The target was GQ469_03820, a UPF0200 protein from Methanosarcinales. Its site was built mostly from helices, with a few loops, and mixed many charged side chains with hydrophobic patches.

Target sequence: MRIIAFVGMPASGKGEVAAVAKELGYPVVNMGDVIREEVHRLGLEPTDENLGGTGTRLRKEEGLSAIARRCVTKLRASEGGVAVVDGVRNIEEVHLFKEEFGSDFLLINVESSTEDRLARIRKRGRADDRLMDEERLRIRDERELGWGMGESIKNADLTIVNDGTVDQLRKKVQKIIEEQR

Starting nanobody: EVQLVESGGGVVQPGGSLRLSCAASGFTFSEQDMHWVRQAPGKGPEWVSSIFPINNRKLYADSVKGRFTISRDNSKNTLYLQMNSLRPEDTALYYCARTIDDYGLDDDSPVTFEYSSQGTLVTVSS

Structure prediction before any mutation:
């Protein structure tokens, strides 16, 4: 079983990875789903507050790889030649996956310039924010760096440069996933 | 129930100082990204400053850097903004906000904030 994870700064394009994997029929284990399952197990309503609070509590009580450990259980139960992990953020999660899966674990960095990332955010145009796009990206970058994304990127096995179209990125991602079967 | 309540606004002369406070409840304050946003009369909102618990980092808008200081007191669940060397262009309604985490549902979304309802008015005039 090959385990593939994608990392990168916000709006680098790593969100297309999960979409491509799903469209091709590969198992995708999402870290957010782990949190939703824990909220359900505790009998809590799946509000944003309960979801966020549960994720924070798990990381505080069990360490920064708490969500990733639950993902390992799901990945080991998966069938097929390839599975994708969606939502890897911190270096502790990367270290856990490398310990558990060894050479079967592949970490891929999706690299994109700040200019290109900002252009993608502008095209998406979310109406619920009151801030300018540049400010929103700075805040999001700092959040991800605080979670350890910079160290996770440094530990990537491969880098995909996203400097073209969405279709070009999707083709690169599809090729890599299919080559790991 | 999440509540964010600001105080400390007022009228001050150019060059003066004010300290804003934001009392928070209904979430684990010590683990939350917190922000100050202001809105001048007739203008859109402007981000002022952020403080992040994980990396203990602070960010400031260029317009306030070196004059404003964001801080937090986790024992009192209170966010602060120390504003020094105030200028007329700092006149605005100041809101505090927290980040709402989506936990991997959207890789490239901008951050989403939950804002205080009222804000505190700062007027800088001679």
């Amino acid at each position: 079983m090959r385990i593939i994870a994608f990392v990168g700064m916000p709006a680098s394009g790593k969100g297309e990875v999960a979409a491509v994997a799903k469209e091709l029929g590969y198992p995708v284990v999402n870290m957010g789903d782990v949190i939703r399952e824990e909220v359900h197990r505790l009998g809590l309503e799946p509000t944003d507050e309960n979801l966020g609070g549960t994720g924070t509590r798990l990381r505080k009580e069990e360490g920064l790889s708490a969500i990733a450990r639950r993902c390992v259980t799901k990945l080991r139960a998966s069938e097929g030649g390839v599975a994708v992990v969606d939502g890897v953020r911190n270096i502790e999660e990367v270290h856990l996956f490398k310990e558990e899966f060894g050479s079967d674990f592949l970490l891929i960095n999706v690299e994109s310039s700040t200019e290109d990332r900002l252009a993608r955010i502008r095209k998406r145009g979310r109406a619920d924010d009151r801030l300018m796009d540049e400010e929103r990206l700075r805040i999001r970058d700092e959040r991800e760096l605080g979670w350890g994304m910079g160290e996770s990127i440094k530990n990537a096995d491969l880098t995909i440069v996203n400097d073209g179209t969405v279709d070009q990125l999707r083709k690169k991602v599809q090729k890599i996933i299919e080559e790991q079967r | 129930e999440v509540q964010l309540v600001e105080s400390g606004g007022g009228v001050v002369q150019p060059g003066g100082s004010l300290r804003l406070s934001c009392a928070a409840s209904g979430f684990t304050f010590s683990e939350q990204d917190m922000h100050w946003v202001r809105q001048a009369p007739g203008k859109g909102p402007e981000w002022v400053s952020s403080i992040f618990p994980i990396n203990n980092r602070k960010l400031y808008a260029d317009s306030v850097k070196g004059r404003f200081t964001i801080s937090r007191d986790n024992s009192k669940n209170t966010l602060y903004l120390q504003m020094n060397s105030l200028r007329p262009e700092d006149t605005a309604l100041y809101y505090c906000a927290r980040t709402i985490d989506d936990y991997g549902l959207d890789d490239d979304s901008p951050v989403t904030f939950e804002y205080s309802s009222q804000g505190t008015l700062v007027t800088v005039s001679s």

All the structures and binding effects you will meet were computed, not measured. Numbering runs sequentially along each chain rather than by an antibody scheme. Every change was made to the binder, mostly in its three binding loops, CDR1 to CDR3, and each variant was built on the best design so far, which I will call the working design.

## Variant 1

We begin in CDR3, with L105K and T112R. L105 only grazed target R36, and T112 had no lasting partner. Following these changes, the binder was predicted to bind more strongly, and both were carried forward.

K105 still only grazed target R36, but R112 formed a salt bridge with target D48, and binder D108 gained one with target K14. Better charge pairing may have helped, though neither change was tested alone.

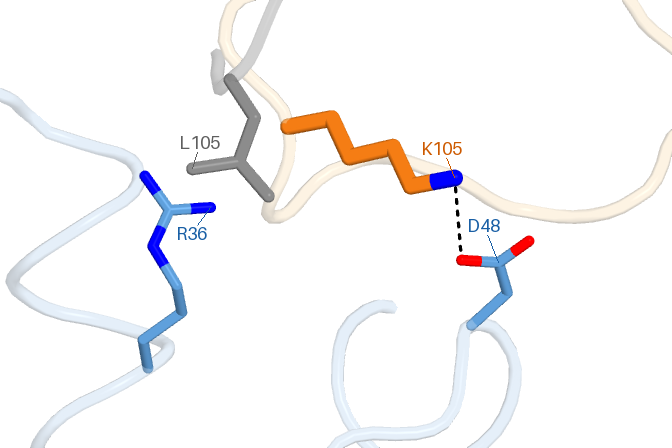
L105K, with the old side chain in gray, the new in orange, and target R36 and D48 in blue. Here and below, any dashes link polar atoms that lie close in one sampled model; some don't hold up in repeat predictions, and the text doesn't count them.

## Variant 2

Next came Y103W and G104Y, in the middle of CDR3. Y103 rested on target I35 and G52, while G104 brushed target R36 and L51. The predicted change in binding was essentially none, so the working design stood.

W103 reached target I35, R59, I67 and R89, and Y104 lay against target I35, D48, L51 and G52. These broader contacts do not explain the lack of gain.

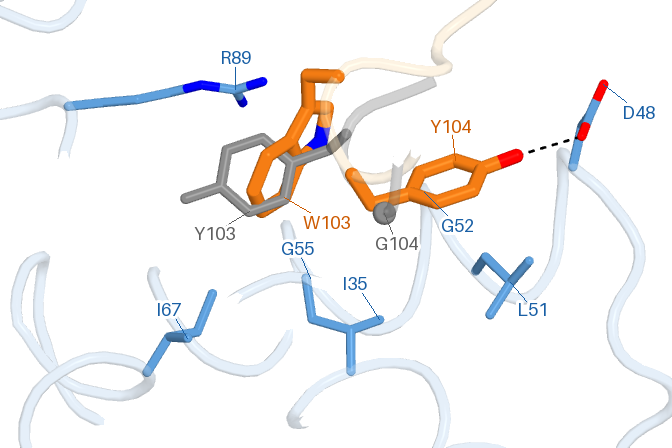
Y103W and G104Y among target I35, D48, L51, I67 and R89.

## Variant 3

Further along CDR3 were D108T and R112H. D108 had a hydrogen bond to the backbone of target A11 and a salt bridge to target K14; R112 paired with target D48. The prediction placed this variant below the working design.

T108 touched target A11 and hydrogen-bonded to target R124, while H112 found no stable partner. Giving up both salt bridges together may have been the cost.

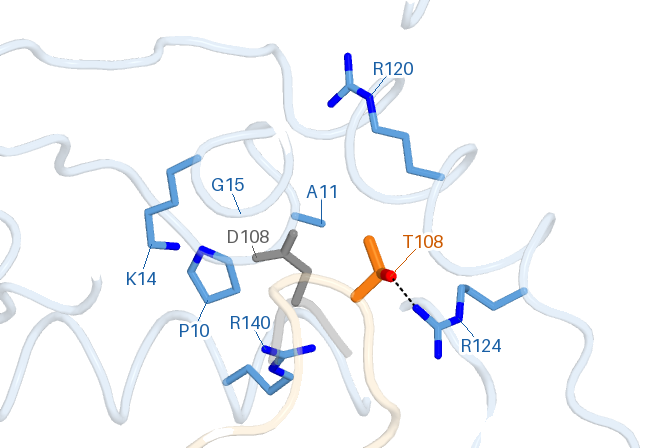
D108T with target A11, K14 and R124.

## Variant 4

This variant combined L59Y, beside CDR2, with G104D and Y115L in CDR3. L59 lay against target E142, G104 skimmed target R36 and L51, and Y115 just reached target M132. Following these changes, predicted binding was far weaker.

No reliable pose emerged, so we have no contacts to interpret and cannot single out a cause.

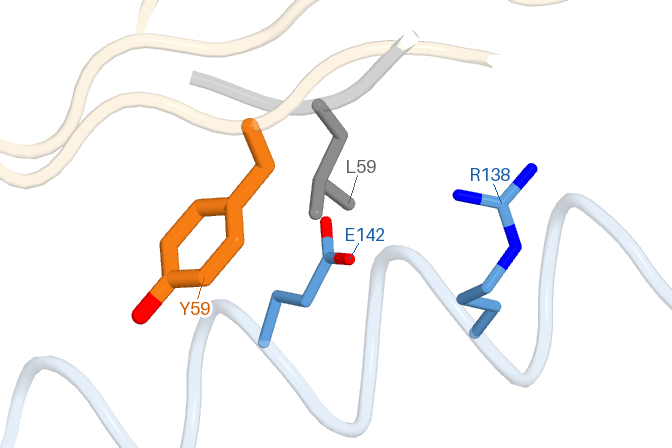
L59Y with target R138 and E142.

## Variant 5

Now take one change in each loop: E31D, R57H and V111I. E31 and R57 formed salt bridges with target K60 and E142, respectively, and V111 nestled against target R136, I139 and R140. The computed effect on binding was a decrease.

D31 kept its bridge, but H57 made only a hydrogen bond, and I111 lost target I139 and the backbone bonds to target R136. Weaker charge pairing or a poorer fit for the larger isoleucine could be responsible.

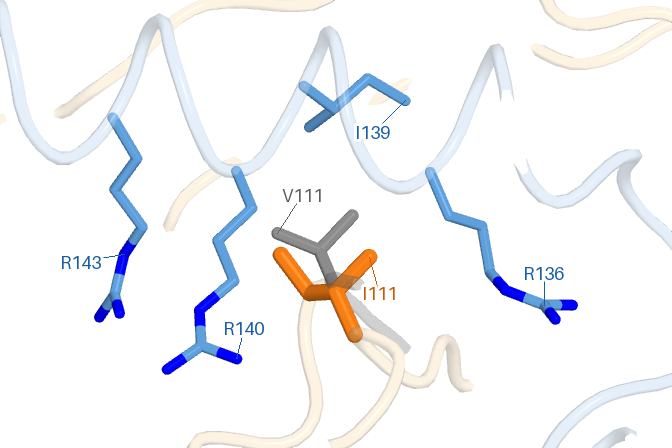
V111I with target R136, I139 and R140.

## Variant 6

Here I54F in CDR2 joined P110N and V111S in CDR3. I54 grazed target G146, while P110 and V111 together covered target I121, R136, L137, I139 and R140. Modelling put this variant below the working design.

The pose moved. F54 settled on target G146 and W147, but N110 met target R126 instead of the old patch, and S111 made only glancing contacts. Two polar side chains probably suited this surface poorly, since even its arginines offer greasy stems.

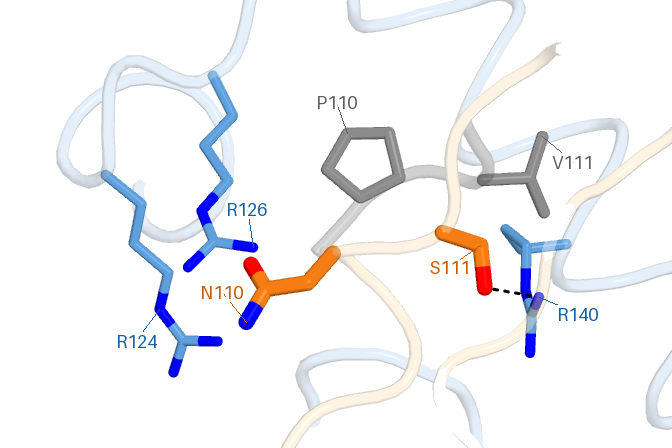
P110N and V111S with target R124, R126 and R140, the old binder laid onto the new pose.

## Variant 7

Next were I54L in CDR2 and I100P and G104F in CDR3. I100 leaned on target D48, whereas I54 only brushed target G146, and G104 target R36 and L51. Following these changes, the binder was expected to bind more strongly, and all three entered the working design.

L54 covered target G146 and W147, the backbone of P100 hydrogen-bonded to target R143, and F104 lay across target I35, D48, L51 and G52. Burying hydrophobic surface plausibly helped, and proline may have steadied the loop, but the credit belongs to the set.

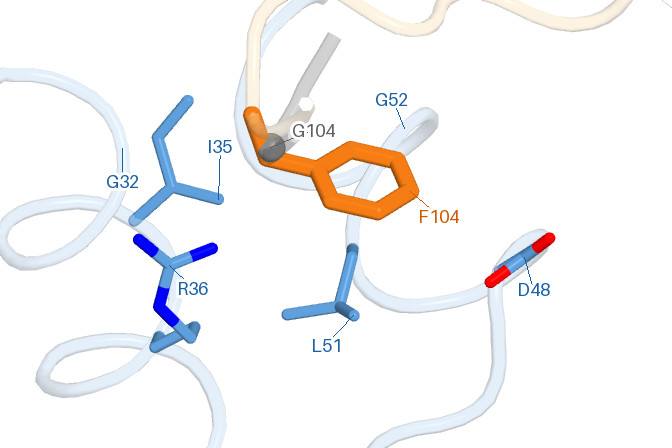
G104F among target I35, R36, D48, L51 and G52.

## Variant 8

Staying in CDR3, consider Y103L and S109E. By now Y103 sat in a pocket of target M31, I35, R59, I67, R89 and W147, hydrogen-bonding to target E93. S109 bonded to target R140 through its backbone. The predicted result was a drop in binding.

E109 kept that backbone bond, but L103 retained only target R89 and W147. Leucine probably left the pocket underfilled.

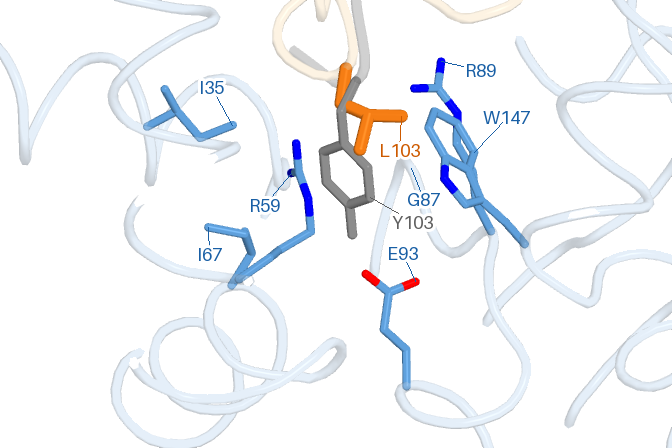
Y103L with target I35, I67, R89, E93 and W147.

## Variant 9

Then came R98Y, at the base of CDR3, and V111E. R98 paired with target E49, and V111 rested on target R136, I139 and R140. The calculation ranked this variant beneath the working design.

Y98 had no persistent contact. E111 gained a salt bridge to target R143 but left target I139 and R140, and the new charge pair apparently could not repay the losses.

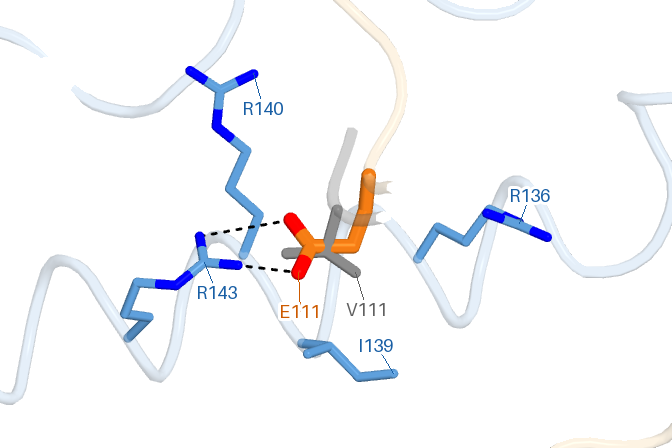
V111E with target R136, I139, R140 and R143.

## Variant 10

N55D in CDR2 accompanied Y103F and P110E. N55 hydrogen-bonded to target E142, Y103 filled its pocket, and P110 touched target I121 and R136. With these changes, the binder was predicted to bind more weakly.

D55 and E110 made only faint contacts. F103, lacking the hydroxyl, lost the bond to target E93, along with contact to target M31 and I35. The missing hydrogen bonds may have mattered.

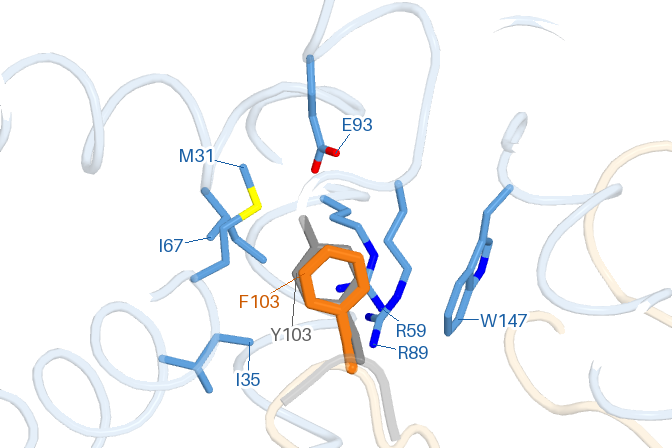
Y103F with target M31, I35, R89 and E93.

## Variant 11

Now consider R57K in CDR2, with F104G and K105R in CDR3. R57 paired with target E142, F104 covered the patch around target I35 and L51, and K105 had come to pair with target D48. The modelled effect on binding was a decrease.

The binder repositioned. K57 kept its salt bridge, but G104 merely skimmed target N30, and R105 had no regular partner. Uncovering the hydrophobic patch was a likely contributor.

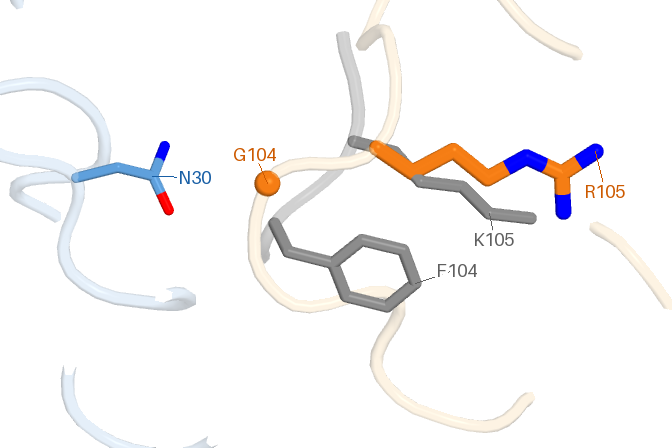
F104G and K105R with target N30, the old binder overlaid on the new pose.

## Variant 12

R57H returned, with D102Q and Y103Q in CDR3. R57 bridged to target E142, D102 to target R140 and R143, and Y103 occupied its pocket. The prediction placed this variant far below the working design.

H57 and Q102 made none of those bridges, and Q103 held only target R59 and R89. Removing charge pairs and aromatic packing at once could explain so large a fall.

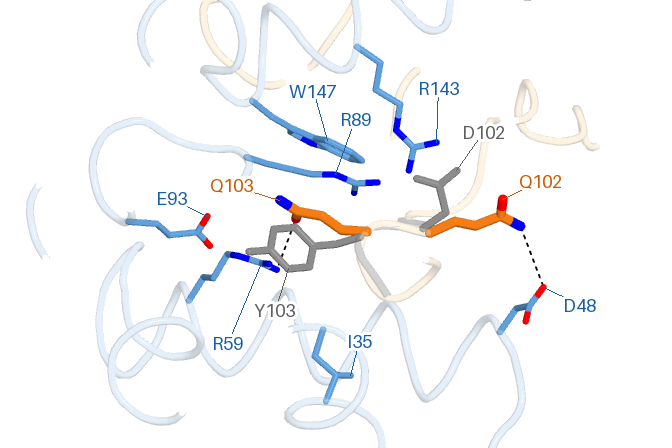
Y103Q and D102Q with target R59, R89, E93 and R143.

## Variant 13

We turn to CDR1 for E31Y and D33A, joined by R98I. The original residues formed salt bridges with target K60, R143 and E49, in that order. Following these changes, computed binding was much weaker.

Y31 lay against target T56 and K60, while A33 and I98 had no lasting contacts. This suggests the bridges mattered as a group, and that packing was a poor substitute.

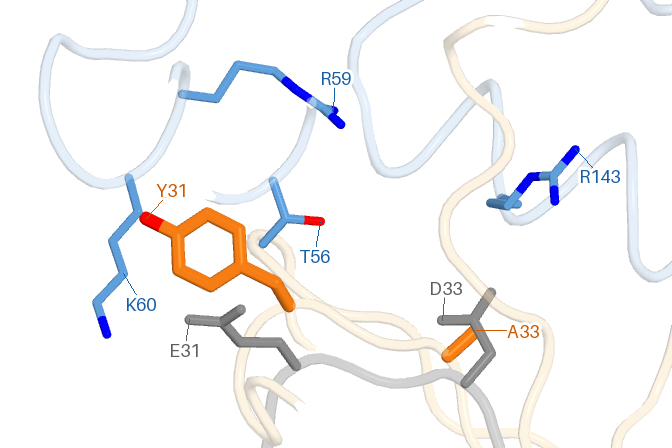
E31Y and D33A with target T56, K60 and R143.

## Variant 14

Here L54Y in CDR2 came with D102W and Y115L in CDR3. L54 covered target G146 and W147, D102 paired with target R140 and R143, and Y115 grazed target M132. The predicted change in binding was a decrease.

Y54 kept only target G146, and neither W102 nor L115 engaged the target consistently. Beside two arginines, a small acid probably fitted better than a bulky neutral ring.

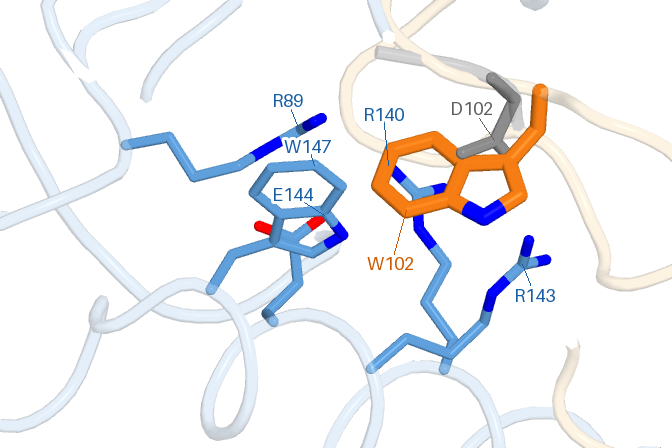
D102W with target R89, R140 and R143.

## Variant 15

Late in CDR3 came S109I and R112Y. The backbone of S109 bonded to target R140, and R112 now paired with target D128. Modelling put this variant about level with the working design, which was retained.

I109 preserved the bond, which needed no particular side chain. Y112 lost the salt bridge, suggesting that it was dispensable here.

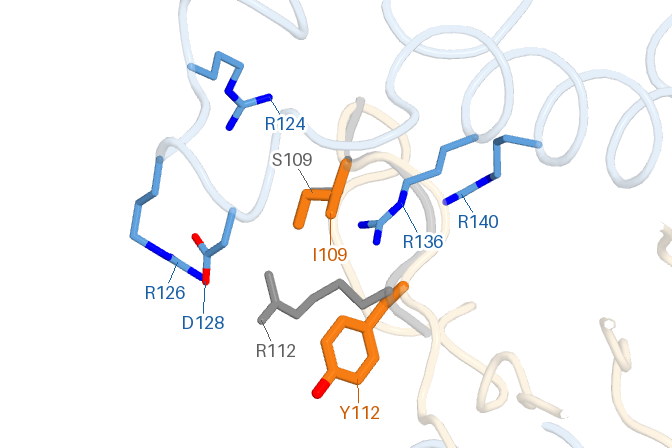
S109I and R112Y with target D128 and R140.

## Variant 16

Next were E31I in CDR1 and S50N at the start of CDR2. E31 paired with target K60, and S50 lightly touched target I139. Following these changes, the binder was predicted to bind far more weakly.

The pose altered, leaving I31 on target G53 and T56 and N50 without a firm contact. The lost bridge may have helped orient the binder, although the larger asparagine could also have disturbed the fit.

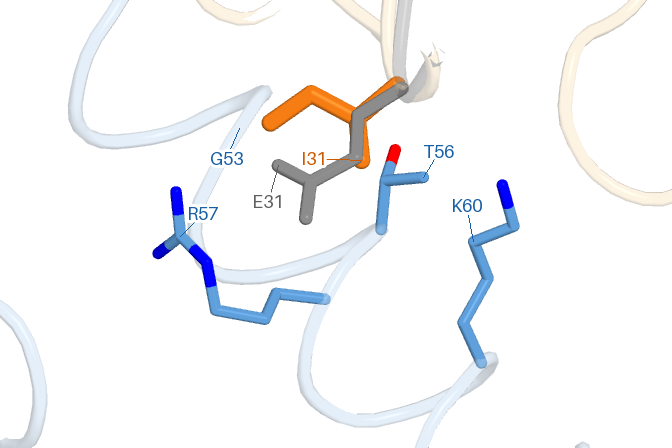
E31I with target G53, T56 and K60, the old binder superimposed on the new pose.

## Variant 17

This variant combined N55S in CDR2 with K105R and P110E in CDR3. N55 bonded to target E142, K105 paired with target D48, and P110 rested on target I121 and R136. Computed binding showed no clear change, and the working design stayed.

S55 made only light contact, but R105 kept the bridge, and the backbones of R105 and E110 bonded to target R89 and R140, respectively. Gains and losses may have balanced.

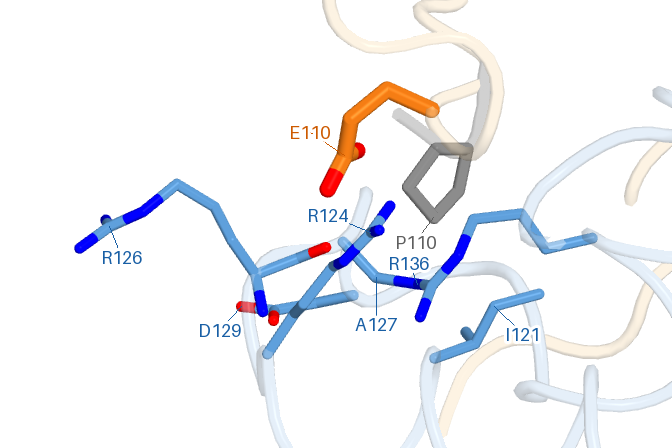
P110E with target I121, R124 and R136.

## Variant 18

L54K in CDR2 was paired with R112E in CDR3. L54 lay on target G146 and W147, and R112 bridged to target D128. The prediction placed this variant roughly level with the working design, so it was not adopted.

K54 kept only target G146, and E112 sat near the like charge of target D48. The contacts do not explain why this was tolerated.

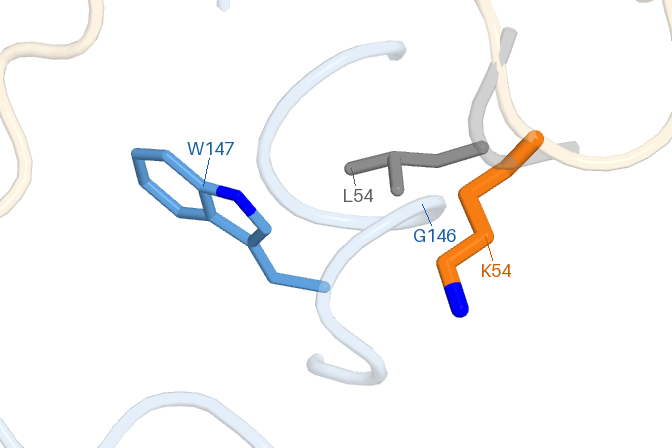
L54K with target G146 and W147.

## What the target wanted

The best design overall was variant 7, carrying I54L, I100P, G104F, L105K and T112R. Its predicted binding was far better than the starting nanobody's, and its interface was modelled with confidence.

Final sequence: EVQLVESGGGVVQPGGSLRLSCAASGFTFSEQDMHWVRQAPGKGPEWVSSIFPLNNRKLYADSVKGRFTISRDNSKNTLYLQMNSLRPEDTALYYCARTPDDYFKDDDSPVRFEYSSQGTLVTVSS

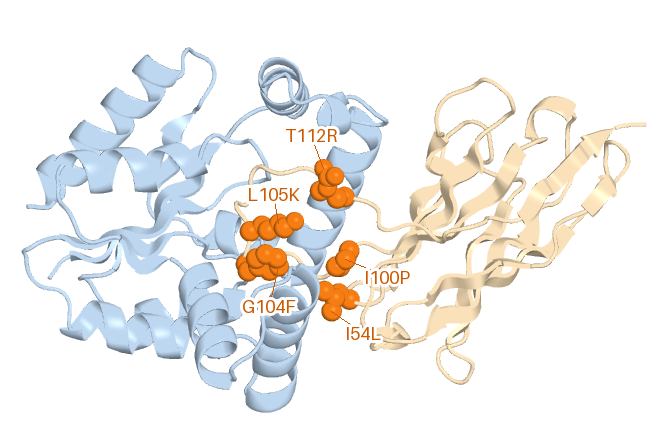
The final complex, with the target pale blue, the binder pale orange and the changed side chains as orange spheres.

So what should we take away, remembering that changes always came in groups? The predictions favored an aromatic core in the binder's CDR3: tyrosine at 103, filling the pocket and reaching target E93, and phenylalanine at 104, covering target I35 and L51. They also favored proline at 100 as part of that set, and a compact valine at 111 against target I139.

Around that core, they favored complementary charges: acids at binder positions 31, 33 and 102, facing target K60, R143 and R140, and bases at 57 and 98, facing target E142 and E49. Binder positions 54, 109 and 112 appeared more forgiving. The things to avoid, by these predictions, were removing the aromatic rings, making position 111 polar, and trading the surrounding salt bridges for neutral bulk.